Scientist: The target is a DUF2000 family protein from Alphaproteobacteria, with the sequence: MFETKIAIIVRDDLATWQKLNVTAFLMSGVTGANPDLIGKPYEDCDGNTYLPMSVQPVIVLSGAANVLPNIRNRARGRGVDTVAYIEEMFATGHDDANRAVFAEHGPDEANTVGIALRADKKIVDKITKGAKMHG

The starting nanobody, numbered sequentially along its chain, is: EVKLVESGGGLVQPGGSLRLSCAASGSISIFVEIGWYRQTPGKQRDLVADIYKNGVINYGDSVKGRFTISRDNTKNTVYLQMNSLKPEDTAVYYCYGDTYSLKEYWGQGTQVTVSS

Modelled complex:
Amino acid sequence: MFETKIAIIVRDDLATWQKLNVTAFLMSGVTGANPDLIGKPYEDCDGNTYLPMSVQPVIVLSGAANVLPNIRNRARGRGVDTVAYIEEMFATGHDDANRAVFAEHGPDEANTVGIALRADKKIVDKITKGAKMHG
Amino acid sequence: EVKLVESGGGLVQPGGSLRLSCAASGSISIFVEIGWYRQTPGKQRDLVADIYKNGVINYGDSVKGRFTISRDNTKNTVYLQMNSLKPEDTAVYYCYGDTYSLKEYWGQGTQVTVSS
């Protein structure tokens, strides 16, 4: 049983490639902030080693356009750090451009298309109200 | 134990205004989140507006720009100013609070009816 929960919420109206890309980027931020999530290397039956992954489940949810701003604000209200992806970042090609477009908006203005967090399970459940299991 | 009591509901014409109050029997500083939900018959309670102790405010999409939440810590009261009311705003409005220990409190509800 895990006392913490990792939730990734993507906007339900994104194209499939966008949901996959956003999820991958968001998880990189979660692991960067929480290096204890990364376990031991994997080994196949021939003794070849592979890079480790998260030791706990990652719950991927989807939400309508009005749901993600609520999640962002609930996380802010409870002081929970998040990883956020905004729509303009699909049009950029590198890290400096991502930071520039992200800096153009406050939390009430940003078009958030993905958000991820790790916190106490009960707190994550309160923050993510209105999101659904990704179909 | 803290109790939340709503007041200010009633009948109002479309385009009108109404102000709801939620009085707490104790300090509202115990709440990390306090605000308003509403419910129409046969539906789940929907967020209207809430305010966090750190000042973050969250509005439901259908009321943003028309409703304003505020609080008065000295009176242990939270207010909801409802402007430009529409028939779809007709509902029972509940005061809601969540504490740092994750204990939820609900008021009894007050009816708001927007009708010609």

Colleague: All structures and outcomes here come from computational prediction, with no binding measured.

Scientist: What happens with Y52→K and N54→Y in the binder's CDR2? Y52 lies against target R74, G77 and R78, while N54 touches G77 and hydrogen-bonds to R76's backbone.

Colleague: That design is predicted to bind much more weakly, with no reliable placement on the target. Lysine may be repelled by the arginines, and tyrosine may be too bulky to replace asparagine.

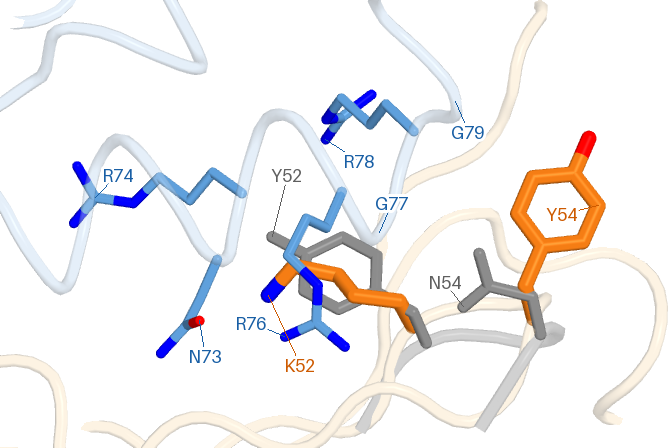
Y52→K and N54→Y are overlaid on the earlier pose near target R74, R76, G77 and R78, with old side chains gray, new ones orange and target residues blue. Only one of the repeated predictions is pictured each time, with dashes for its possible hydrogen bonds; the description keeps to bonds found in a majority of the models.

Scientist: In CDR1, V32 rests against target R78 and E33 forms a salt bridge with it. What about V32→D with E33→W?

Colleague: The pair is expected to hurt badly, and the binding position becomes uncertain. Moving the acid one place over probably cannot replace both the packing and the salt bridge.

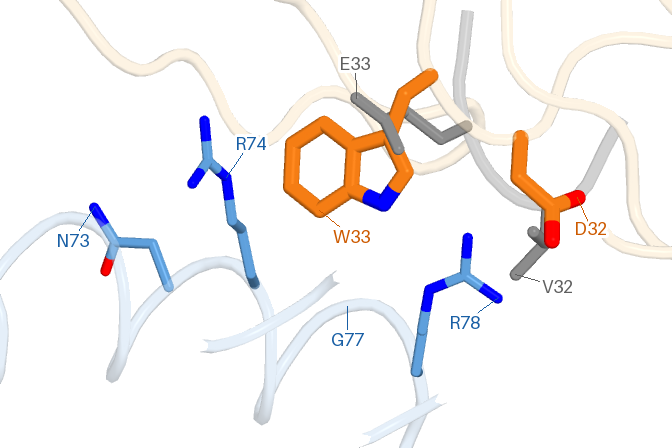
V32→D and E33→W are shown near target R74, G77 and R78.

Scientist: How about Y52→F and I57→L in CDR2? Y52 covers target R74, G77 and R78, whereas I57 only grazes N73.

Colleague: This is predicted to bind better and becomes the template. Both positions keep their contacts. A ring without a hydroxyl may suit the arginines' hydrocarbon stems, though either swap could be responsible.

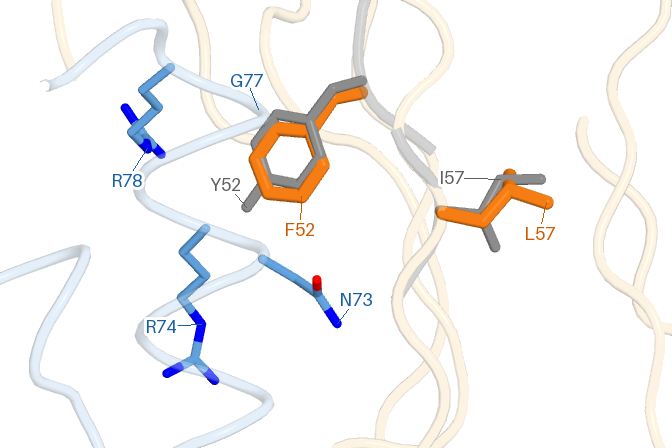
Y52→F and I57→L appear beside target N73, R74, G77 and R78.

Scientist: And L57→I with N58→D? L57 skims target N73, and N58 hydrogen-bonds to it.

Colleague: Predicted binding is much worse. D58 touches target N70 and N73 and gains a salt bridge with R74, but the N73 hydrogen bond goes, as does one between framework Y37 and target K129. The new charge pair may not repay the cost of taking an acid out of water.

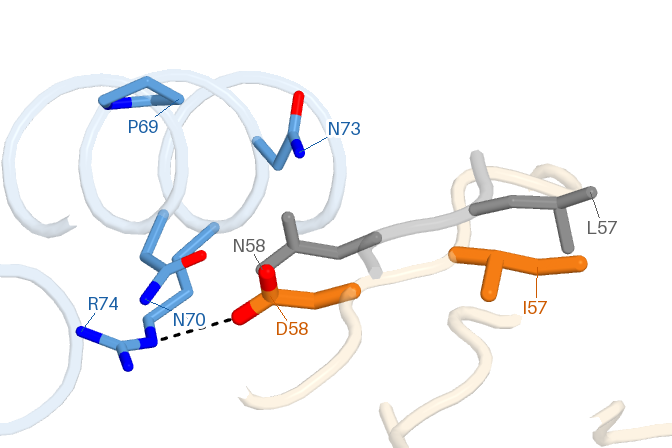
L57→I and N58→D are shown with target N70, N73 and R74.

Scientist: Suppose we take L57→E, at that glancing contact with target N73, and E104→D, where CDR3 forms a salt bridge with target K126?

Colleague: Together they are expected to hurt. The light touch and the salt bridge both persist, so the contacts don't explain why.

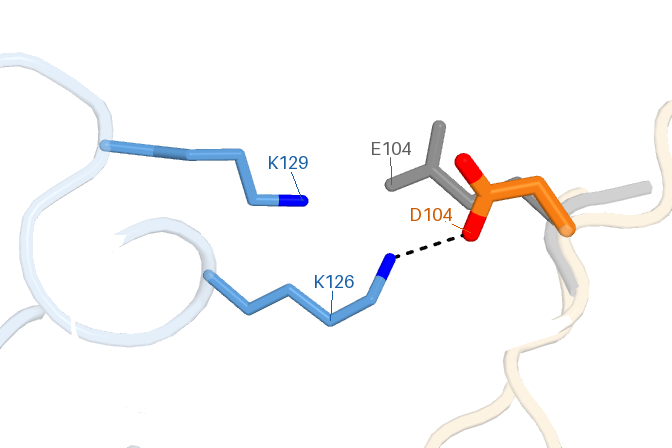
E104→D is shown near target K126 and K129.

Scientist: What of F52→Y and V56→I? F52 sits on target R74, G77 and R78, and V56 on N73, R76 and G77.

Colleague: The design is predicted to bind more weakly. Y52 keeps the ring's contacts, but I56 loses target N73, binder V32 leaves R78, and Y37 loses its bond to K129. The added bulk may nudge the binder out of place.

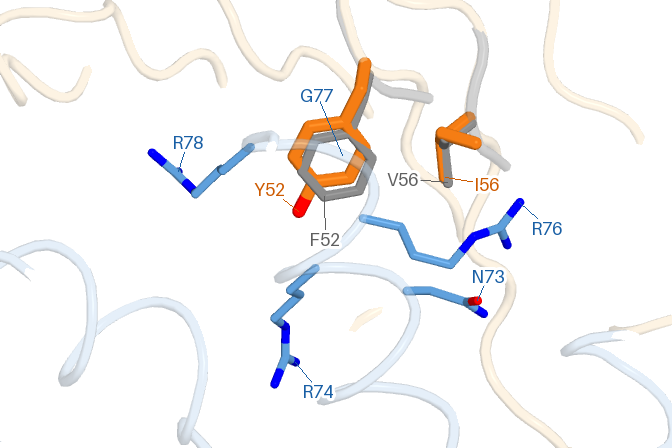
F52→Y and V56→I are drawn against target N73, R74, R76, G77 and R78.

Scientist: In the template, N54 hydrogen-bonds to the backbone of target R76 and G77, and E104 pairs with K126. What do N54→L and E104→M do?

Colleague: They are expected to hurt. L54 only brushes target R76 through G79, M104 hardly reaches K126, and the Y37 bond to K129 disappears. Hydrophobic side chains cannot supply those polar links, which likely explains the drop.

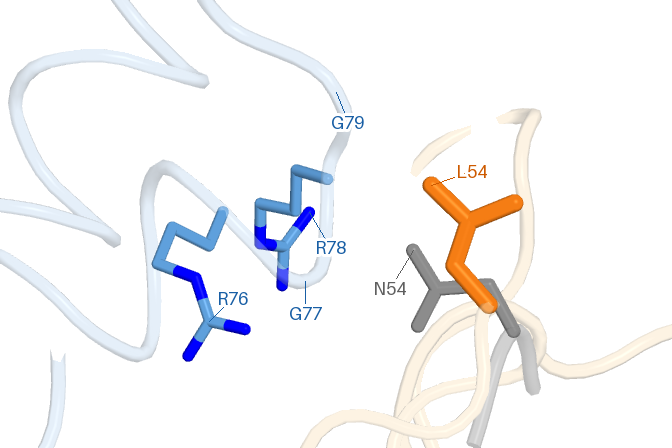
N54→L is shown beside target R76, G77, R78 and G79.

Scientist: What about V56→T, against target N73, R76 and G77, together with E104→D, at the K126 salt bridge?

Colleague: Binding is predicted to be far weaker, with no dependable pose. Threonine puts a hydroxyl where a methyl packed, which may be costly. E104→D also appears in an earlier weakened design and may contribute.

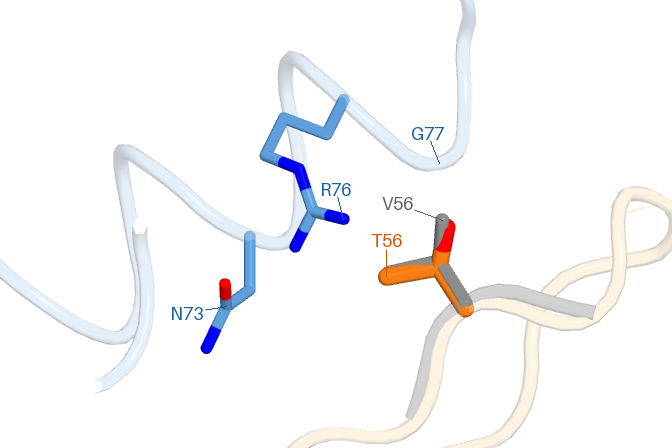
V56→T is overlaid on the earlier pose near target N73, R76 and G77.

Scientist: And N54→E with Y96→E? N54 holds the backbone of target R76 and G77, and Y96 in CDR3 grazes K129.

Colleague: These are expected to hurt greatly, and no convincing complex emerges. Glutamate cannot donate a hydrogen bond to a backbone carbonyl, so it may fit poorly at 54 despite the nearby positive charge.

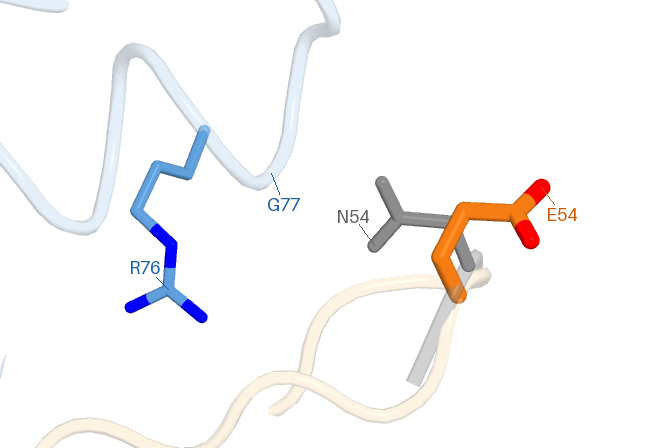
N54→E appears with target R76 and G77.

Scientist: How do K53→S and N58→I fare in CDR2? K53 has no lasting target contact, while N58 hydrogen-bonds to target N73.

Colleague: The design is predicted to bind more tightly, so both swaps enter the template. I58 lies against target N73 and R74, perhaps exploiting the arginine's stem. S53 makes no stable contact, but removing a positive charge could help near this basic surface.

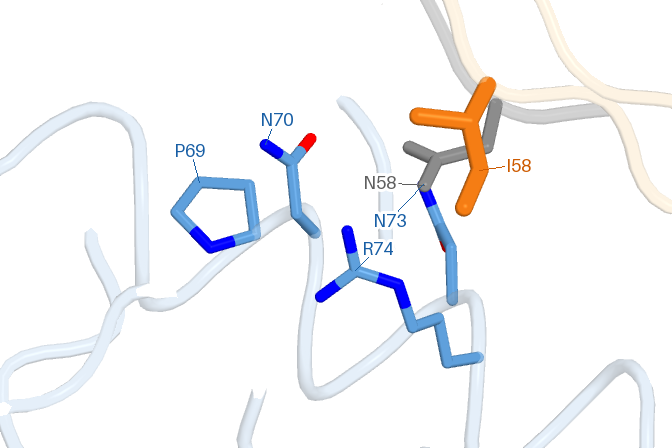
N58→I is shown among target P69, N70, N73 and R74.

Scientist: V56 contacts target N73, R76 and G77, and CDR3's L102 contacts K122, I123 and K126. What comes of V56→L and L102→M?

Colleague: A much worse binder is predicted. L56 loses target N73, M102 trades K126 for D120, and binder I58 comes off R74. The longer side chains seem to disturb the fit at both patches.

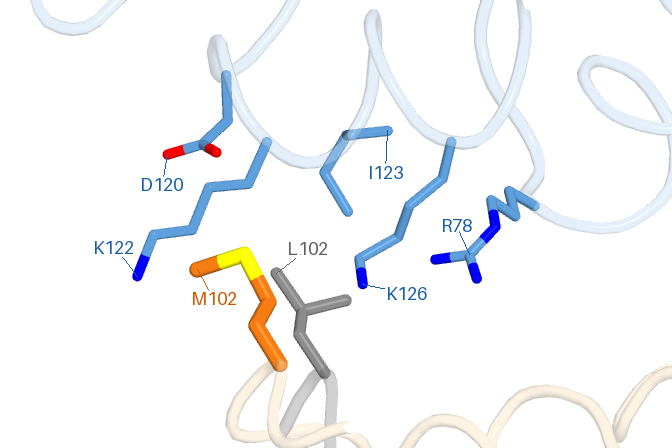
L102→M is drawn with target D120, K122, I123 and K126.

Scientist: What about V32→I, against target R78, and D98→E, where CDR3 forms salt bridges with both R78 and K126?

Colleague: That combination is expected to hurt severely. Those contacts all survive and offer no explanation, though extra length could strain the fit around R78.

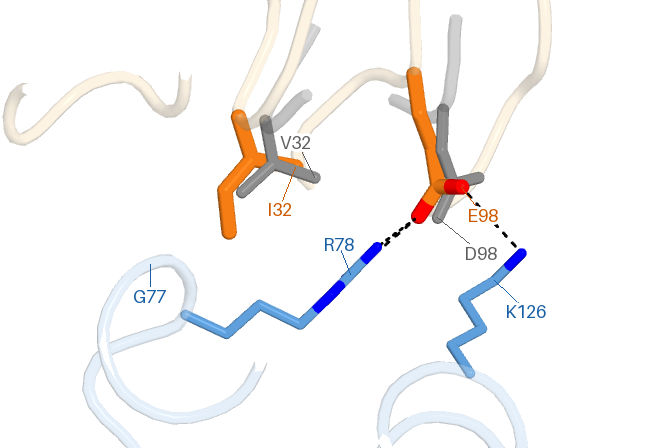
V32→I and D98→E are shown near target G77, R78 and K126.

Scientist: And Y59→F with Y96→W? Y59 in CDR2 skims target N70, and in this template Y96 hydrogen-bonds to K129.

Colleague: Predicted binding stays about the same, and the template stands. F59 still skims N70, W96 only brushes K129, and framework D61 gains a hydrogen bond to target N66. These peripheral changes may be minor or may cancel.

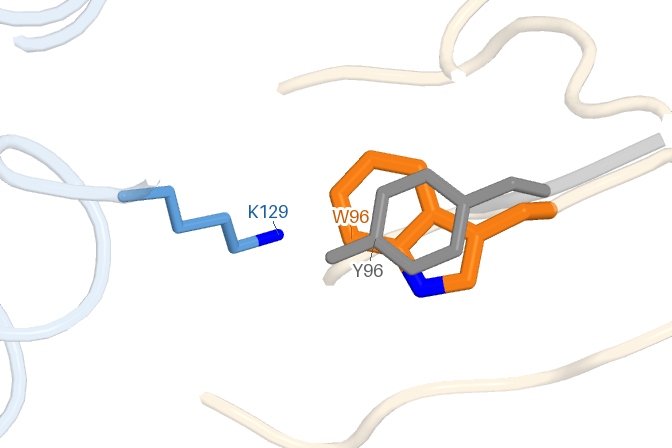
Y96→W appears beside target K129.

Scientist: What if V32→E accompanies I58→Y? V32 leans on target R78, and I58 on N73 and R74.

Colleague: The design is predicted to bind far more weakly. E32 forms a salt bridge with R78. Y58 leaves R74, touches target P69, N70 and N73, and hydrogen-bonds to N70, while binder V56 loses N73. The new polar links apparently don't make up for the disturbed packing.

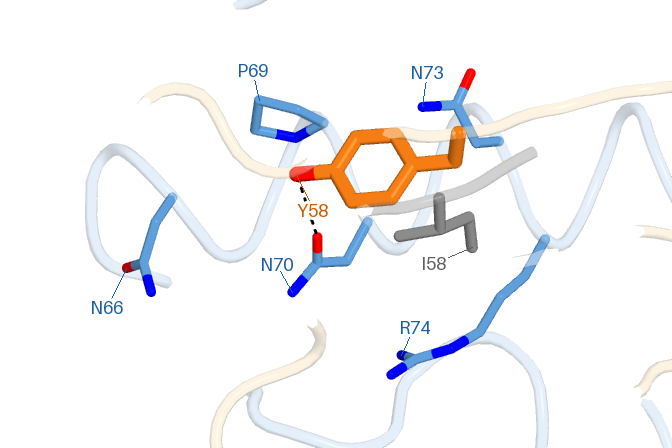
I58→Y is shown with target P69, N70, N73 and R74.

Scientist: How about L57→T, which changes a residue grazing target N73, and I58→N, which changes one lying on N73 and R74?

Colleague: Little change is expected, so the template stays. T57 still grazes N73, N58 hydrogen-bonds to target N70 and N73, and binder V56 loses N73. Hydrogen bonding may substitute for packing at 58, which cautions against crediting isoleucine alone for the earlier gain.

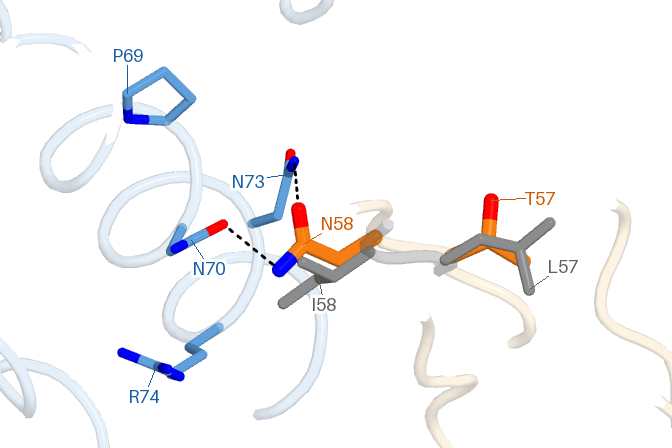
L57→T and I58→N are drawn near target N70, N73 and R74.

Scientist: And V32→E with N54→S? V32 touches target R78, and N54 bonds to the backbone of R76 and G77.

Colleague: They are expected to hurt a great deal. E32 again pairs with R78, but S54 bonds only to G77, and binder V56 loses target N73. Serine may be too short, and an acid at 32 may crowd the negative charges of binder E33 and D98.

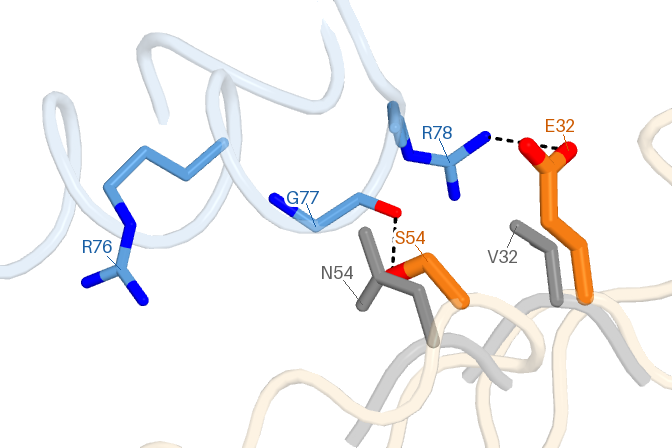
V32→E and N54→S appear with target R76, G77 and R78.

Scientist: What do F52→S and Y96→F do? F52 spans target R74, G77 and R78, and Y96 hydrogen-bonds to K129.

Colleague: Predicted binding is much weaker. S52 reaches only G77 and F96 merely brushes K129, although binder I58 picks up target N70. Losing the ring at 52 is the likelier cause, since an earlier design gives up the Y96 bond with little effect.

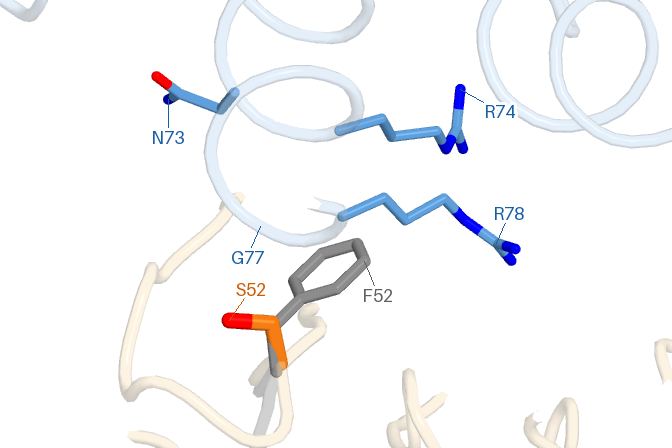
F52→S is shown against target R74, G77 and R78.

Scientist: What about V32→I, next to target R78, with S101→E, at a CDR3 position lacking any steady target contact?

Colleague: This is expected to help, and it becomes the template. I32 still rests on R78. E101 has no lasting partner but may be attracted to the basic surface from a distance. The swaps aren't separated, yet the result points to D98→E as the trouble in the earlier V32→I design.

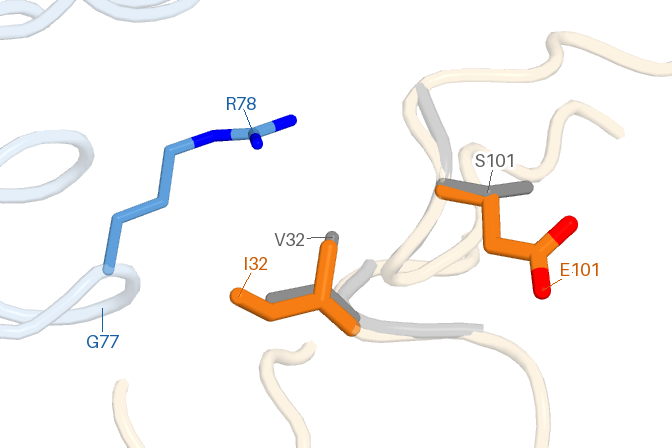
V32→I and S101→E are shown with target G77 and R78.

Scientist: Which design is best overall?

Colleague: That last one, carrying V32→I, Y52→F, K53→S, I57→L, N58→I and S101→E. It has a confidently modelled interface and is predicted to bind far better than the start. Its sequence is: EVKLVESGGGLVQPGGSLRLSCAASGSISIFIEIGWYRQTPGKQRDLVADIFSNGVLIYGDSVKGRFTISRDNTKNTVYLQMNSLKPEDTAVYYCYGDTYELKEYWGQGTQVTVSS

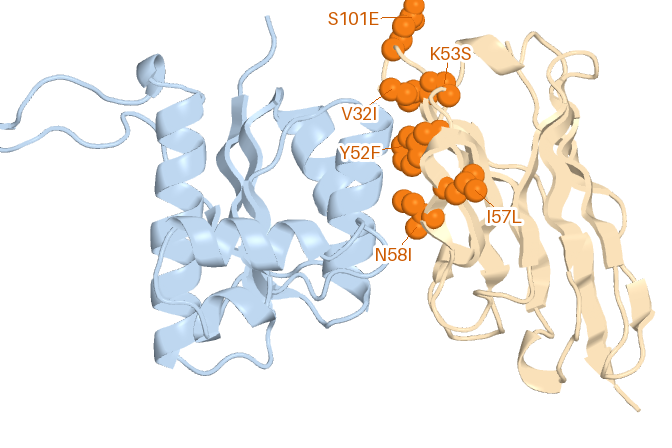
The final complex has the target in pale blue, the binder in pale orange and side chains that differ from the start as orange spheres.

Scientist: So what does this target want from a binder?

Colleague: The predictions favor close packing on its helical stretch from N73 to R78, with acids meeting R78 and K126. On the binder, that means an aromatic ring at 52, valine at 56, isoleucine or asparagine at 58, and isoleucine or valine at 32. N54 supplies hydrogen bonding to the target backbone. E33 and D98 pair with target R78, while D98 and E104 pair with K126. Binder L102 covers target K122, I123 and K126, and Y37 bonds to K129.

Because the swaps come in pairs, individual effects remain inferences. The predictions lean against replacing N54 or V56, removing the ring at 52, changing the length of the acids at 98 and 104, and putting acids at 32 or 58, even where they form a new salt bridge.